# Designing a nanobody against RecF

The target is the DNA replication and repair protein RecF from Pseudoalteromonas atlantica.

Target sequence: MKLDSVQIRNLRNLQHVTFKPSHGVNFILGINGSGKSSILEAIHYLGFGRSFRTSKHKNVIQNEQESFTVFCECLEDSTTQRLGLSRSINDTVSVSINGIKGNKVSDLVSLLPVQIFTPQSSDILLGAPKLRRKYIDWCLFHVEHSFLTCSNAYSRLLKHNNALCRKQQVGYANPQRVYWTDLLAQYGSELTEFRNAMMTRLIPLITSNLAQFLPEFCVEISYYRGWEKGLELNEALTKSADRDYKNGYISVGPHKADVRFKISGKPAQEVLSRGQLRMLVAALQLATTQCLMSYTQKTCIFLLDDVGAELDAAKREVFIDRLLESNTQLFVTAIEEHQLEFIDKYQNKKMFHVEHGQVREES

Starting nanobody, numbered sequentially along the chain: EVQLVESGGGLVQPGRSLTLSCAASGFTFSEYDYSWYRQAPGKQRELVALIYGGSTLYADSVKGRFTISRDNAKNSIYLQMNSLRPEDTALYYCAAETVDWFYGTESTDYWGQGTQVTVSS

Structure prediction before any mutation:
């Protein structure tokens, strides 16, 4: 789905903003503090149900307002879809699809595949393993029909099994403990099968992209499933049981998984500069965009925040070109127009200027 | 304000049936997954049934006898309890949990006050 119109209300400094993006590439120019990243945040909210800038929804709501709203019109197979999300100070979320309320956030998010590249995107590599798991899981969510159900079941069972571990730690044994652990192993094994299959698809794409972005390095990519090689998950859970009861949590399984990047046997984050890490992240996100197009034929909406600060001119152009080749709708922020001098080659483009939370399309 | 209010408990003979209801208010009903828990006297609270999306999970002790369901139009969750046994005697709680799709944060749990089910002859 591609965005035909966007309406934003009471989101940070954006009191009431309406604009009609190009289906190709959209350049959003403004000085720091003008509201350009807040426009990306609004679109990101439609595709994730949350902000990329803050975990606190109250920080997204404009001062003295009770809620924010993001609304869009999208084209899908010549049919216009009307999608809206509102979130209030008291954390009430309202999702509207074609005028019908009461929808789940997952219903909205499944319709709008969104990815973002920001100055903080290197956190995928520098941060905790959960960020790398979310990288795989974003692709699985949009590509594999059964993934969401399996992931949710595993998460609920993990929470319950952790509670059983804490109760065992203080001397309470549950007679159904083996039953619940076996269910955890069942869904954990299925989740791991999804992730293994996805990594098999992604690694060749990432490797191909790295030949363009980091040709001087050979990056070894591997998936750690979250437990010892050679064991089934139920065997690993049995082996760790005494430790897990002592510590009060399940210590093995796909919730402990990671994607590992190595150069000559060392973690890539210990070898690469900050600029080189950004190139690795660009290669990763291009790979998930390519995977989405290959398996679903869906349009990805891709957000490039502050592209002039994060990528040199040659790399910007290559990255944008590769994203457009994947039938991606692009939204690119920059401070100065000269950072985008290569844009004249794009036919399907629009330019927007953002000042003091107001948006103007360049004629 | 979030509220979960259970009803439908009572005294019932072994082998009979009972339906518990849980009315939810103060939040977007469709954004949550729902579960029933129970706590027998002197025992720990245990998971009985879970409904998430279009799928269900049951404790082994109730599988085939209990059915969890939801009605989005009525903002309500139900537990149909068939072939009741004295061991099913407990305080039954409805719970609501959020789902974090892309950022692994612990979900916020909301709990009802419970409804008593007593199975005795």
């Amino acid at each position: 789905m591609k965005l035909d119109s966007v309406q934003i209300r009471n989101l940070r400094n954006l009191q009431h903003v309406t604009f009609k993006p190009s289906h190709g590439v959209n350049f959003i120019l403004g000085i720091n503090g003008s509201g350009k990243s807040s426009i990306l945040e609004a679109i990101h909210y439609l595709g994730f149900g949350r902000s990329f800038r803050t975990s606190k929804h109250k920080n997204v709501i404009q001062n003295e307002q009770e809620s924010f709203t993001v609304f869009c019109e999208c084209l899908e197979d010549s049919t216009t879809q009307r999608l809206g999300l509102s979130r209030s100070i008291n954390d009430t979320v309202s999702v509207s699809i074609n005028g019908i309320k009461g929808n789940k956030v997952s219903d909205l998010v499944s319709l709008l595949p969104v990815q973002i590249f920001t100055p903080q995107s290197s956190d995928i590599l520098l941060g905790a393993p959960k960020l790398r798991r979310k990288y795989i899981d974003w692709c699985l969510f949009h590509v594999e029909h059964s993934f969401l159900t399996c992931s949710n079941a595993y998460s609920r069972l993990l929470k319950h099994n952790n509670a059983l571990c804490r109760k065992q730690q203080v001397g309470y044994a549950n007679p159904q403990r083996v039953y619940w652990t076996d269910l955890l192993a069942q869904y954990g094994s299925e989740l791991t099968e999804f992730r293994n299959a996805m990594m098999t698809r992604l690694i060749p794409l990432i490797t191909s992209n790295l030949a363009q972005f980091l040709p001087e390095f050979c990056v070894e990519i591997s998936y750690y499933r979250g437990w010892e090689k050679g064991l089934e998950l139920n065997e690993a859970l049995t082996k760790s049981a005494d430790r897990d009861y002592k510590n009060g949590y399940i210590s093995v399984g796909p919730h402990k998984a990671d994607v590992r990047f190595k150069i000559s046997g060392k973690p890539a984050q210990e070898v690469l500069s900050r600029g080189q890490l950004r190139m690795l992240v660009a290669a990763l996100q291009l790979a998930t965009t390519q995977c989405l197009m290959s398996y679903t034929q869906k349009t990805c909406i891709f957000l490039l925040d502050d592209v002039g600060a994060e990528l040199d001119a040659a790399k910007r152009e290559v990255f944008i070109d590769r994203l457009l080749e994947s039938n991606t709708q692009l939204f690119v922020t920059a401070i100065e127009e000269h950072q985008l001098e290569f844009i004249d080659k794009y036919q399907n483009k629009k330019m927007f200027h953002v000042e003091h939370g107001q948006v103007r399309e360049e004629s | 304000e979030v509220q979960l209010v259970e009803s439908g408990g009572g005294l019932v003979q072994p082998g009979r049936s009972l339906t518990l209801s849980c009315a939810a208010s103060g939040f977007t009903f469709s954004e949550y997954d729902y579960s029933w828990y129970r706590q027998a006297p002197g025992k720990q609270r245990e998971l009985v049934a879970l409904i998430y999306g279009g799928s269900t999970l049951y404790a082994d002790s109730v599988k085939g006898r209990f059915t969890i369901s939801r009605d989005n139009a009525k903002n309500s969750i139900y537990l149909q309890m068939n072939s009741l046994r004295p061991e099913d005697t407990a305080l039954y709680y409805c719970a609501a949990e959020t789902v974090d799709w892309f950022y692994g944060t612990e979900s916020t749990d909301y709990w009802g006050q419970g409804t008593q089910v007593t199975v005795s002859s």

All structures and binding effects described here are computed predictions, not measurements.

## Step 1: Y103->Q

The binder's Y103, in CDR3, rests against target R50 and K134, and its backbone hydrogen-bonds to K134. The prediction is that Y103->Q leaves binding about unchanged, so the starting design stays.

Glutamine keeps the R50 contact and the backbone bond, and trades packing against K134 for another hydrogen bond. The aromatic ring appears dispensable here.

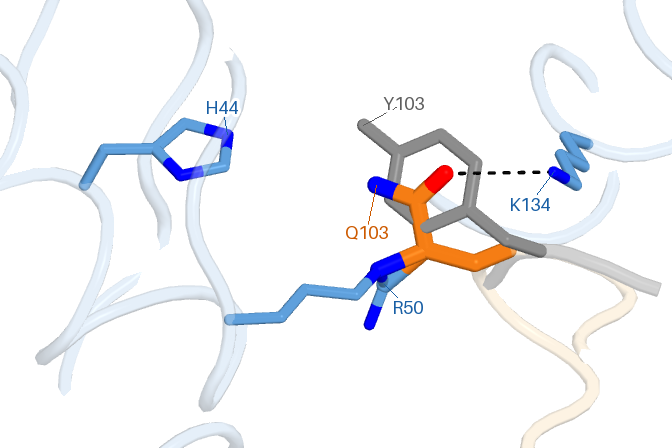
Y103->Q, with the old side chain in gray, the new one in orange, and target H44, R50 and K134 in blue. Only one of the repeated predictions is pictured each time, with dashes for its possible hydrogen bonds; the discussion ignores those that don't recur across predictions.

## Step 2: F27->R, L50->M, Y103->S

Binder F27 in CDR1 has no steady partner, L50 in CDR2 lies against target R156, and Y103 meets target R50 and K134. Relative to the best design so far, this variant is predicted to reduce binding, and it is dropped.

The complex cannot be modelled with confidence, leaving the cause unclear.

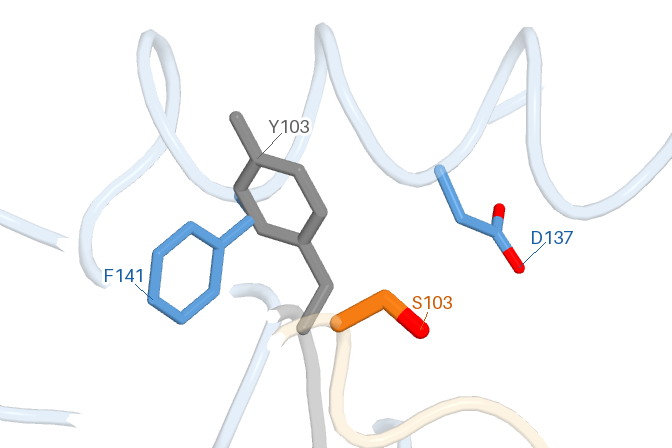
Y103->S near target D137 and F141, with the old binder overlaid on the new pose.

## Step 3: S30->D, A59->W

Binder S30 in CDR1 hydrogen-bonds to the target backbone at G102 and N103, while A59 in CDR2 sits against target W180. The modelled outcome of the pair is a loss of binding, and neither mutation is kept.

No reliable pose emerges. Tryptophan may be too bulky beside W180, but the aspartate could also be responsible.

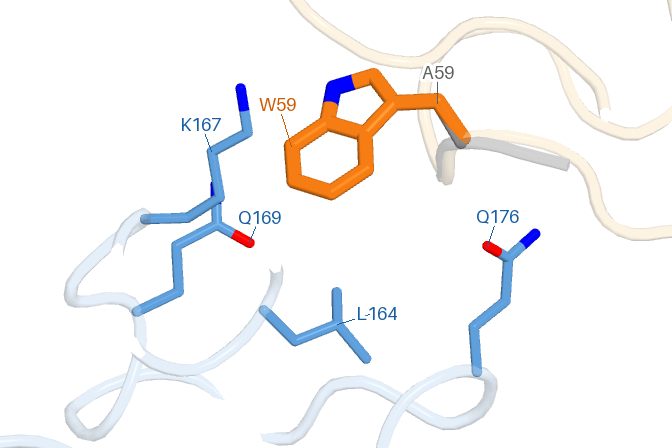
A59->W near target L164, K167, Q169 and Q176, with the old binder overlaid.

## Step 4: L50->F, Y103->S

These mutations replace the binder's leucine on target R156 and its tyrosine on target R50 and K134. The short version: better predicted binding, making this the best design so far.

F50 still covers R156, and the S103 backbone bonds to target S151. Binder S35 gains a hydrogen bond to R156 as binder D33 loses its salt bridge there, and V99 now touches target N152. A flat ring may suit arginine's flat, charged end, although this step cannot separate the two mutations.

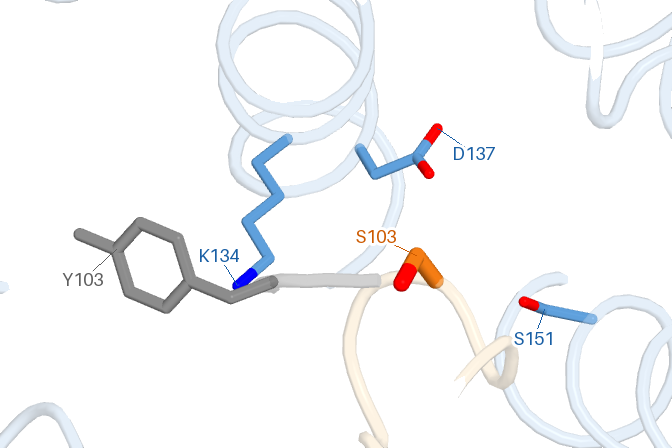
Y103->S near target K134, D137 and S151, with the old binder overlaid.

## Step 5: F50->M

The binder's phenylalanine against target R156 becomes methionine, with nothing else altered. The expectation is that F50->M weakens binding greatly, so F50 stays.

The binder no longer has a dependable placement. Methionine is hydrophobic but flexible and lacks a ring, which suggests that hydrophobicity alone is not enough in this design.

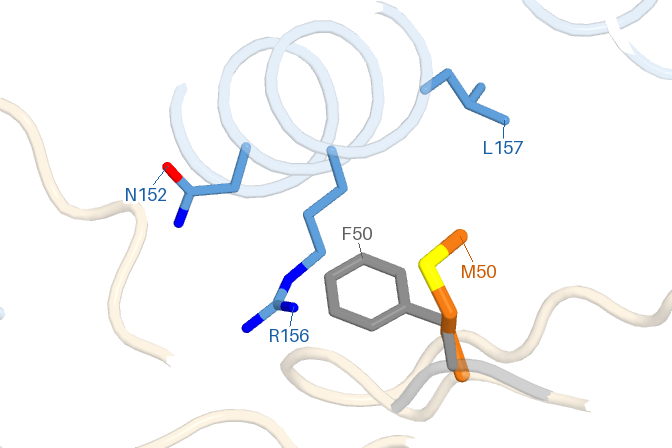
F50->M beside target N152, R156 and L157.

## Step 6: S35->Y

Binder S35, in CDR1, hydrogen-bonds to target R156. What S35->Y does to predicted binding, relative to the best design so far, is reduce it sharply, and the serine is retained.

The pose is too uncertain to give new contacts. A plausible reading is that tyrosine does not fit where a small serine approaches the arginine.

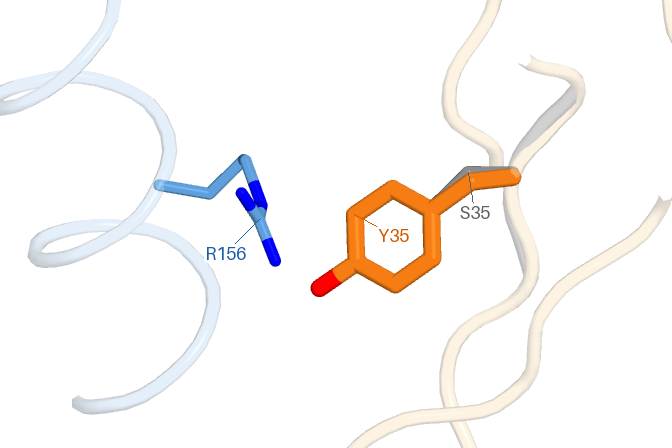
S35->Y beside target R156, with the old binder overlaid.

## Step 7: F50->L, G54->D

In CDR2, the ring on target R156 reverts to leucine, and G54, which has no lasting contact, becomes aspartate. The computed outcome is a loss of binding, and both mutations are discarded.

There is no trustworthy pose to inspect. Losing the ring would fit step 5, but the aspartate's share is unknown.

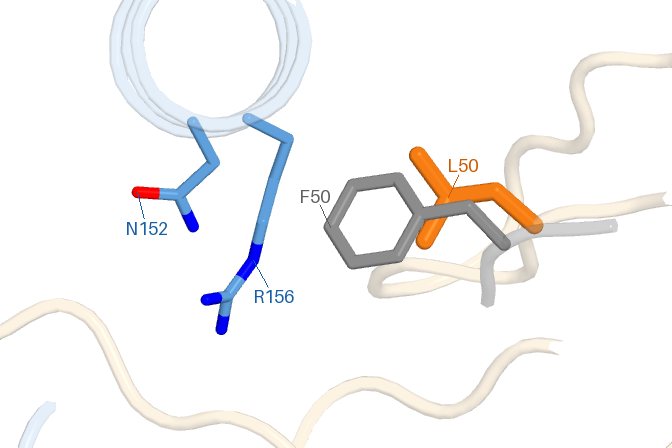
F50->L beside target N152 and R156.

## Step 8: F50->M, D100->N, S107->D

Binder F50 lies on target R156. In CDR3, D100 currently forms a salt bridge with target K134, and S107 hydrogen-bonds to target K159. In short, the three mutations give slightly worse predicted binding and are not kept.

M50 stays on R156, N100 only grazes the target, and D107 has no stable partner. Binder D33 regains its salt bridge to R156, and the backbones of E97 and T98 bond to that arginine too. This may explain why methionine seems to cost less than in step 5.

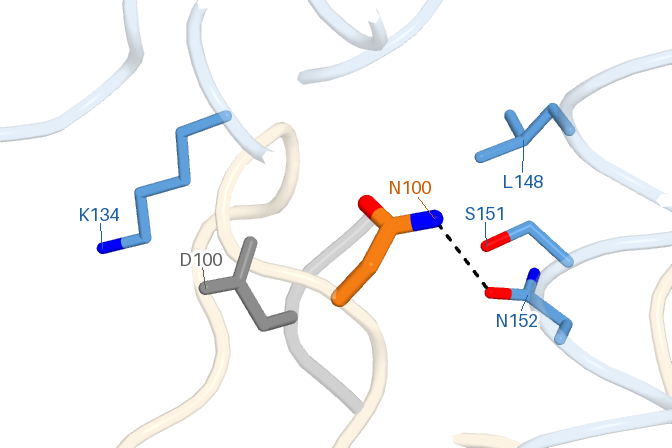
D100->N near target K134, L148, S151 and N152.

## Step 9: V99->I, E106->V

Both positions are in CDR3: V99 touches target N152, and E106 lies against target K130, forming a salt bridge. The prediction is that the pair strengthens binding greatly, and this becomes the best design so far.

I99 keeps the N152 contact. V106 settles against target S155, R156 and K159, with a backbone hydrogen bond to K159. Binder D33 gains a salt bridge to target K104, while T28 and E31 lose bonds to the target backbone. Valine's fit against the carbon-rich parts of these helix side chains may outweigh the lost salt bridge, though I99 could contribute too.

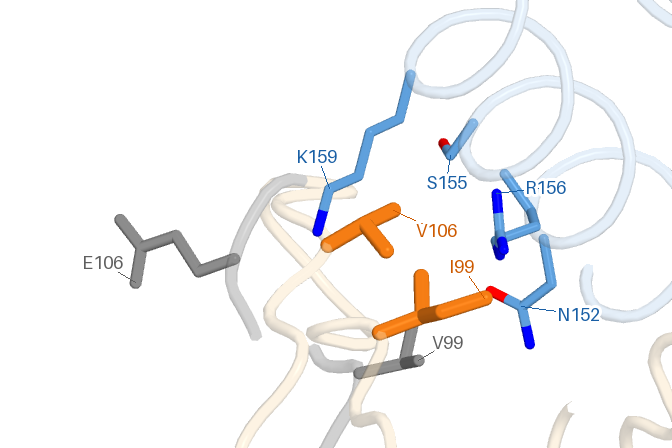
E106->V and V99->I near target N152, S155, R156 and K159, with the old binder overlaid.

## Step 10: F50->L, V106->E

Binder F50, on target R156, and V106, on target S155, R156 and K159, both revert to their starting residues. Relative to the best design so far, the variant reduces modelled binding substantially and is set aside.

L50 still reaches R156, but E106 makes no consistent contact, and binder framework residue Y37 loses its hydrogen bond to R156. Keeping I99 apparently cannot offset the two reversions.

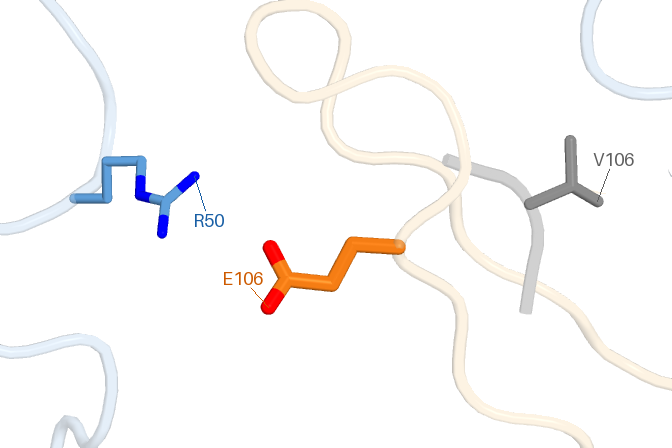
V106->E with target R50, the old binder overlaid on the new pose.

## Step 11: F50->M, V106->E

The same two binder residues, both touching target R156, now become methionine and glutamate. The predicted outcome is a large loss of binding, so F50 and V106 remain.

The pose shifts, with M50 against R156 and E106 lacking a steady partner. The missing ring and the missing valine packing are both plausible causes.

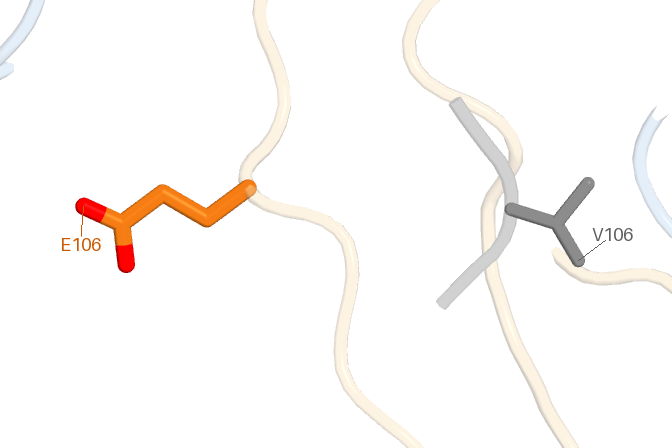
V106->E with the old binder overlaid and no target residue close enough to draw.

## Step 12: E31->Y, D33->W, S35->D, G53->Y, A59->N

In CDR1, E31 brushes the target around V93 and G102, D33 pairs with target K104, and S35 lightly touches target R156. In CDR2, G53 grazes K104 and A59 rests on target W180. The short version for this set: much worse expected binding, with nothing carried forward.

No convincing pose is found. Added bulk and the removal of a salt bridge could both hurt, but no single mutation can be blamed.

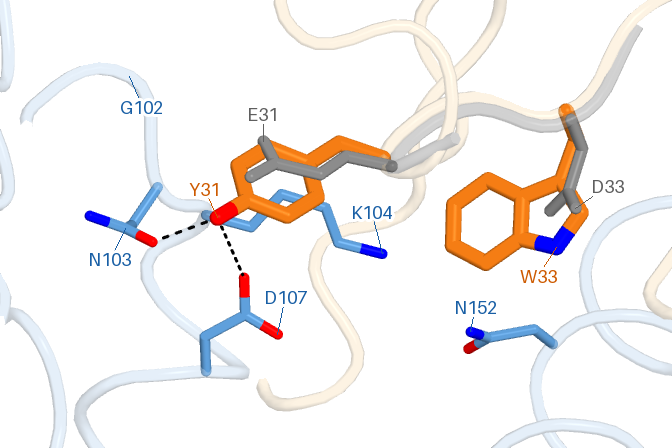
E31->Y and D33->W near target G102, N103, K104, D107 and N152, with the old binder overlaid.

## Step 13: S30->N, F50->L, V106->E

Binder S30 bonds to the backbone of target G102, while F50 and V106 lie on the target helix carrying R156. The expectation is that these mutations weaken binding greatly, and they are dropped.

N30 preserves the G102 bond and L50 touches R156, but E106 again loses the helix. The resemblance to step 10 points toward the two reversions rather than the asparagine.

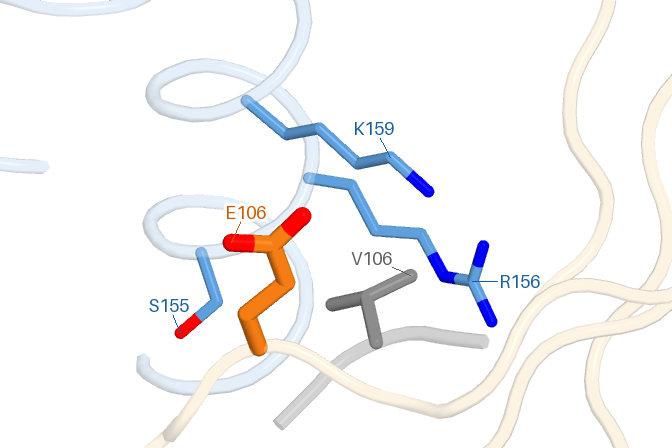
V106->E beside target S155, R156 and K159.

## Step 14: S30->N, F50->W, G54->D, S103->T, T105->E

Binder S30 bonds to target G102, F50 covers target R156, and S103 now only skims target R50, K130 and K134. Binder G54 and T105 have no regular partners. What this variant does to predicted binding is improve it slightly, and it becomes the best design so far.

W50 spans target A153 as well as R156, and T103 leans on K134. N30 loses the hydrogen bond, while D54 and E105 make no steady contacts. The wider ring and threonine's extra methyl group may add useful packing, but neither is tested alone.

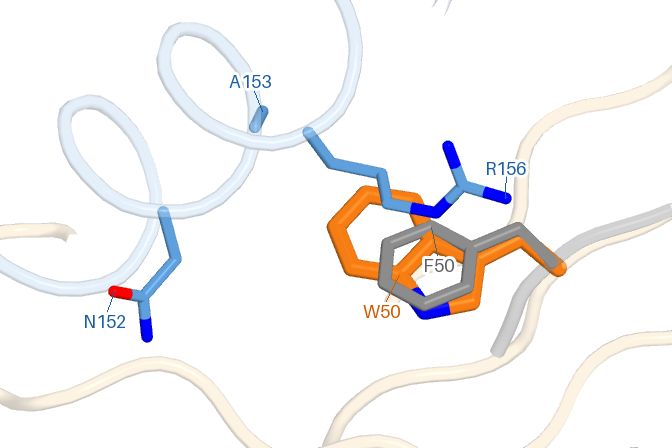
F50->W beside target N152, A153 and R156.

## Step 15: F102->A

Binder F102, in CDR3, nestles against target F48, K134 and W138. The computed outcome of F102->A is a loss of binding, so the phenylalanine stays.

Alanine makes only glancing contact with target R50 and K134. It is probably too short to reach the aromatic patch formed by F48 and W138.

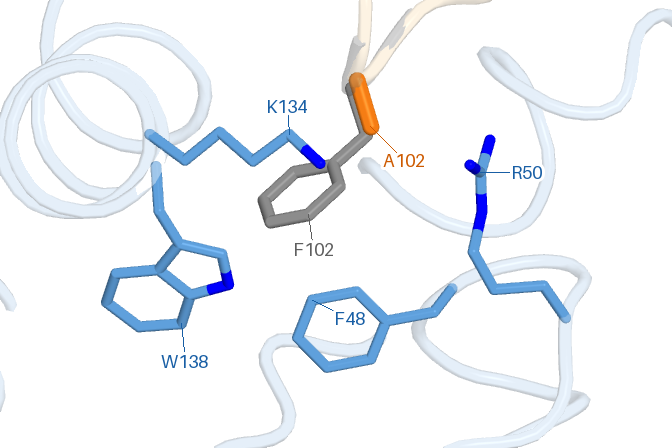
F102->A near target F48, R50, K134 and W138.

## Final design

The best design overall comes from step 14. It carries S30->N, L50->W, G54->D, V99->I, Y103->T, T105->E and E106->V. It has a confidently modelled interface and is predicted to bind far better than the start.

Final sequence: EVQLVESGGGLVQPGRSLTLSCAASGFTFNEYDYSWYRQAPGKQRELVAWIYGDSTLYADSVKGRFTISRDNAKNSIYLQMNSLRPEDTALYYCAAETIDWFTGEVSTDYWGQGTQVTVSS

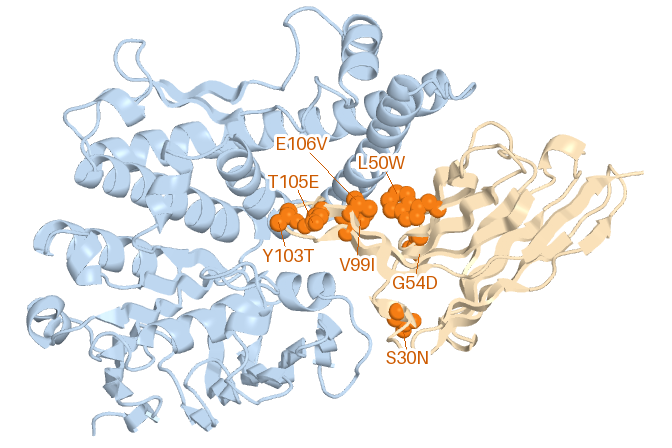
The final complex, with the target in pale blue, the binder in pale orange and the mutated side chains as orange spheres.

## What RecF wants from a binder

The predictions favor a binder that surrounds target R156. Position 50 does best with an aromatic ring, either phenylalanine or tryptophan. A compact hydrophobic valine at 106, introduced together with I99, covers the same helix. In the final model, binder E97 adds a salt bridge to R156 and Y37 a hydrogen bond.

They also favor a large aromatic side chain over alanine at binder position 102, facing target F48 and W138. Next to it, W101 meets target F48, V109 and F141, and D100 pairs with target R50, while position 103 tolerates smaller polar residues. Binder L47, Y52, L57 and A59 extend the packing, though none is tested alone.

The predictions argue against methionine at 50, tyrosine at 35 and alanine at 102. They also disfavor leucine at 50, glutamate at 106 and added bulk at 31, 33, 53 or 59, although that evidence comes only from combined mutations.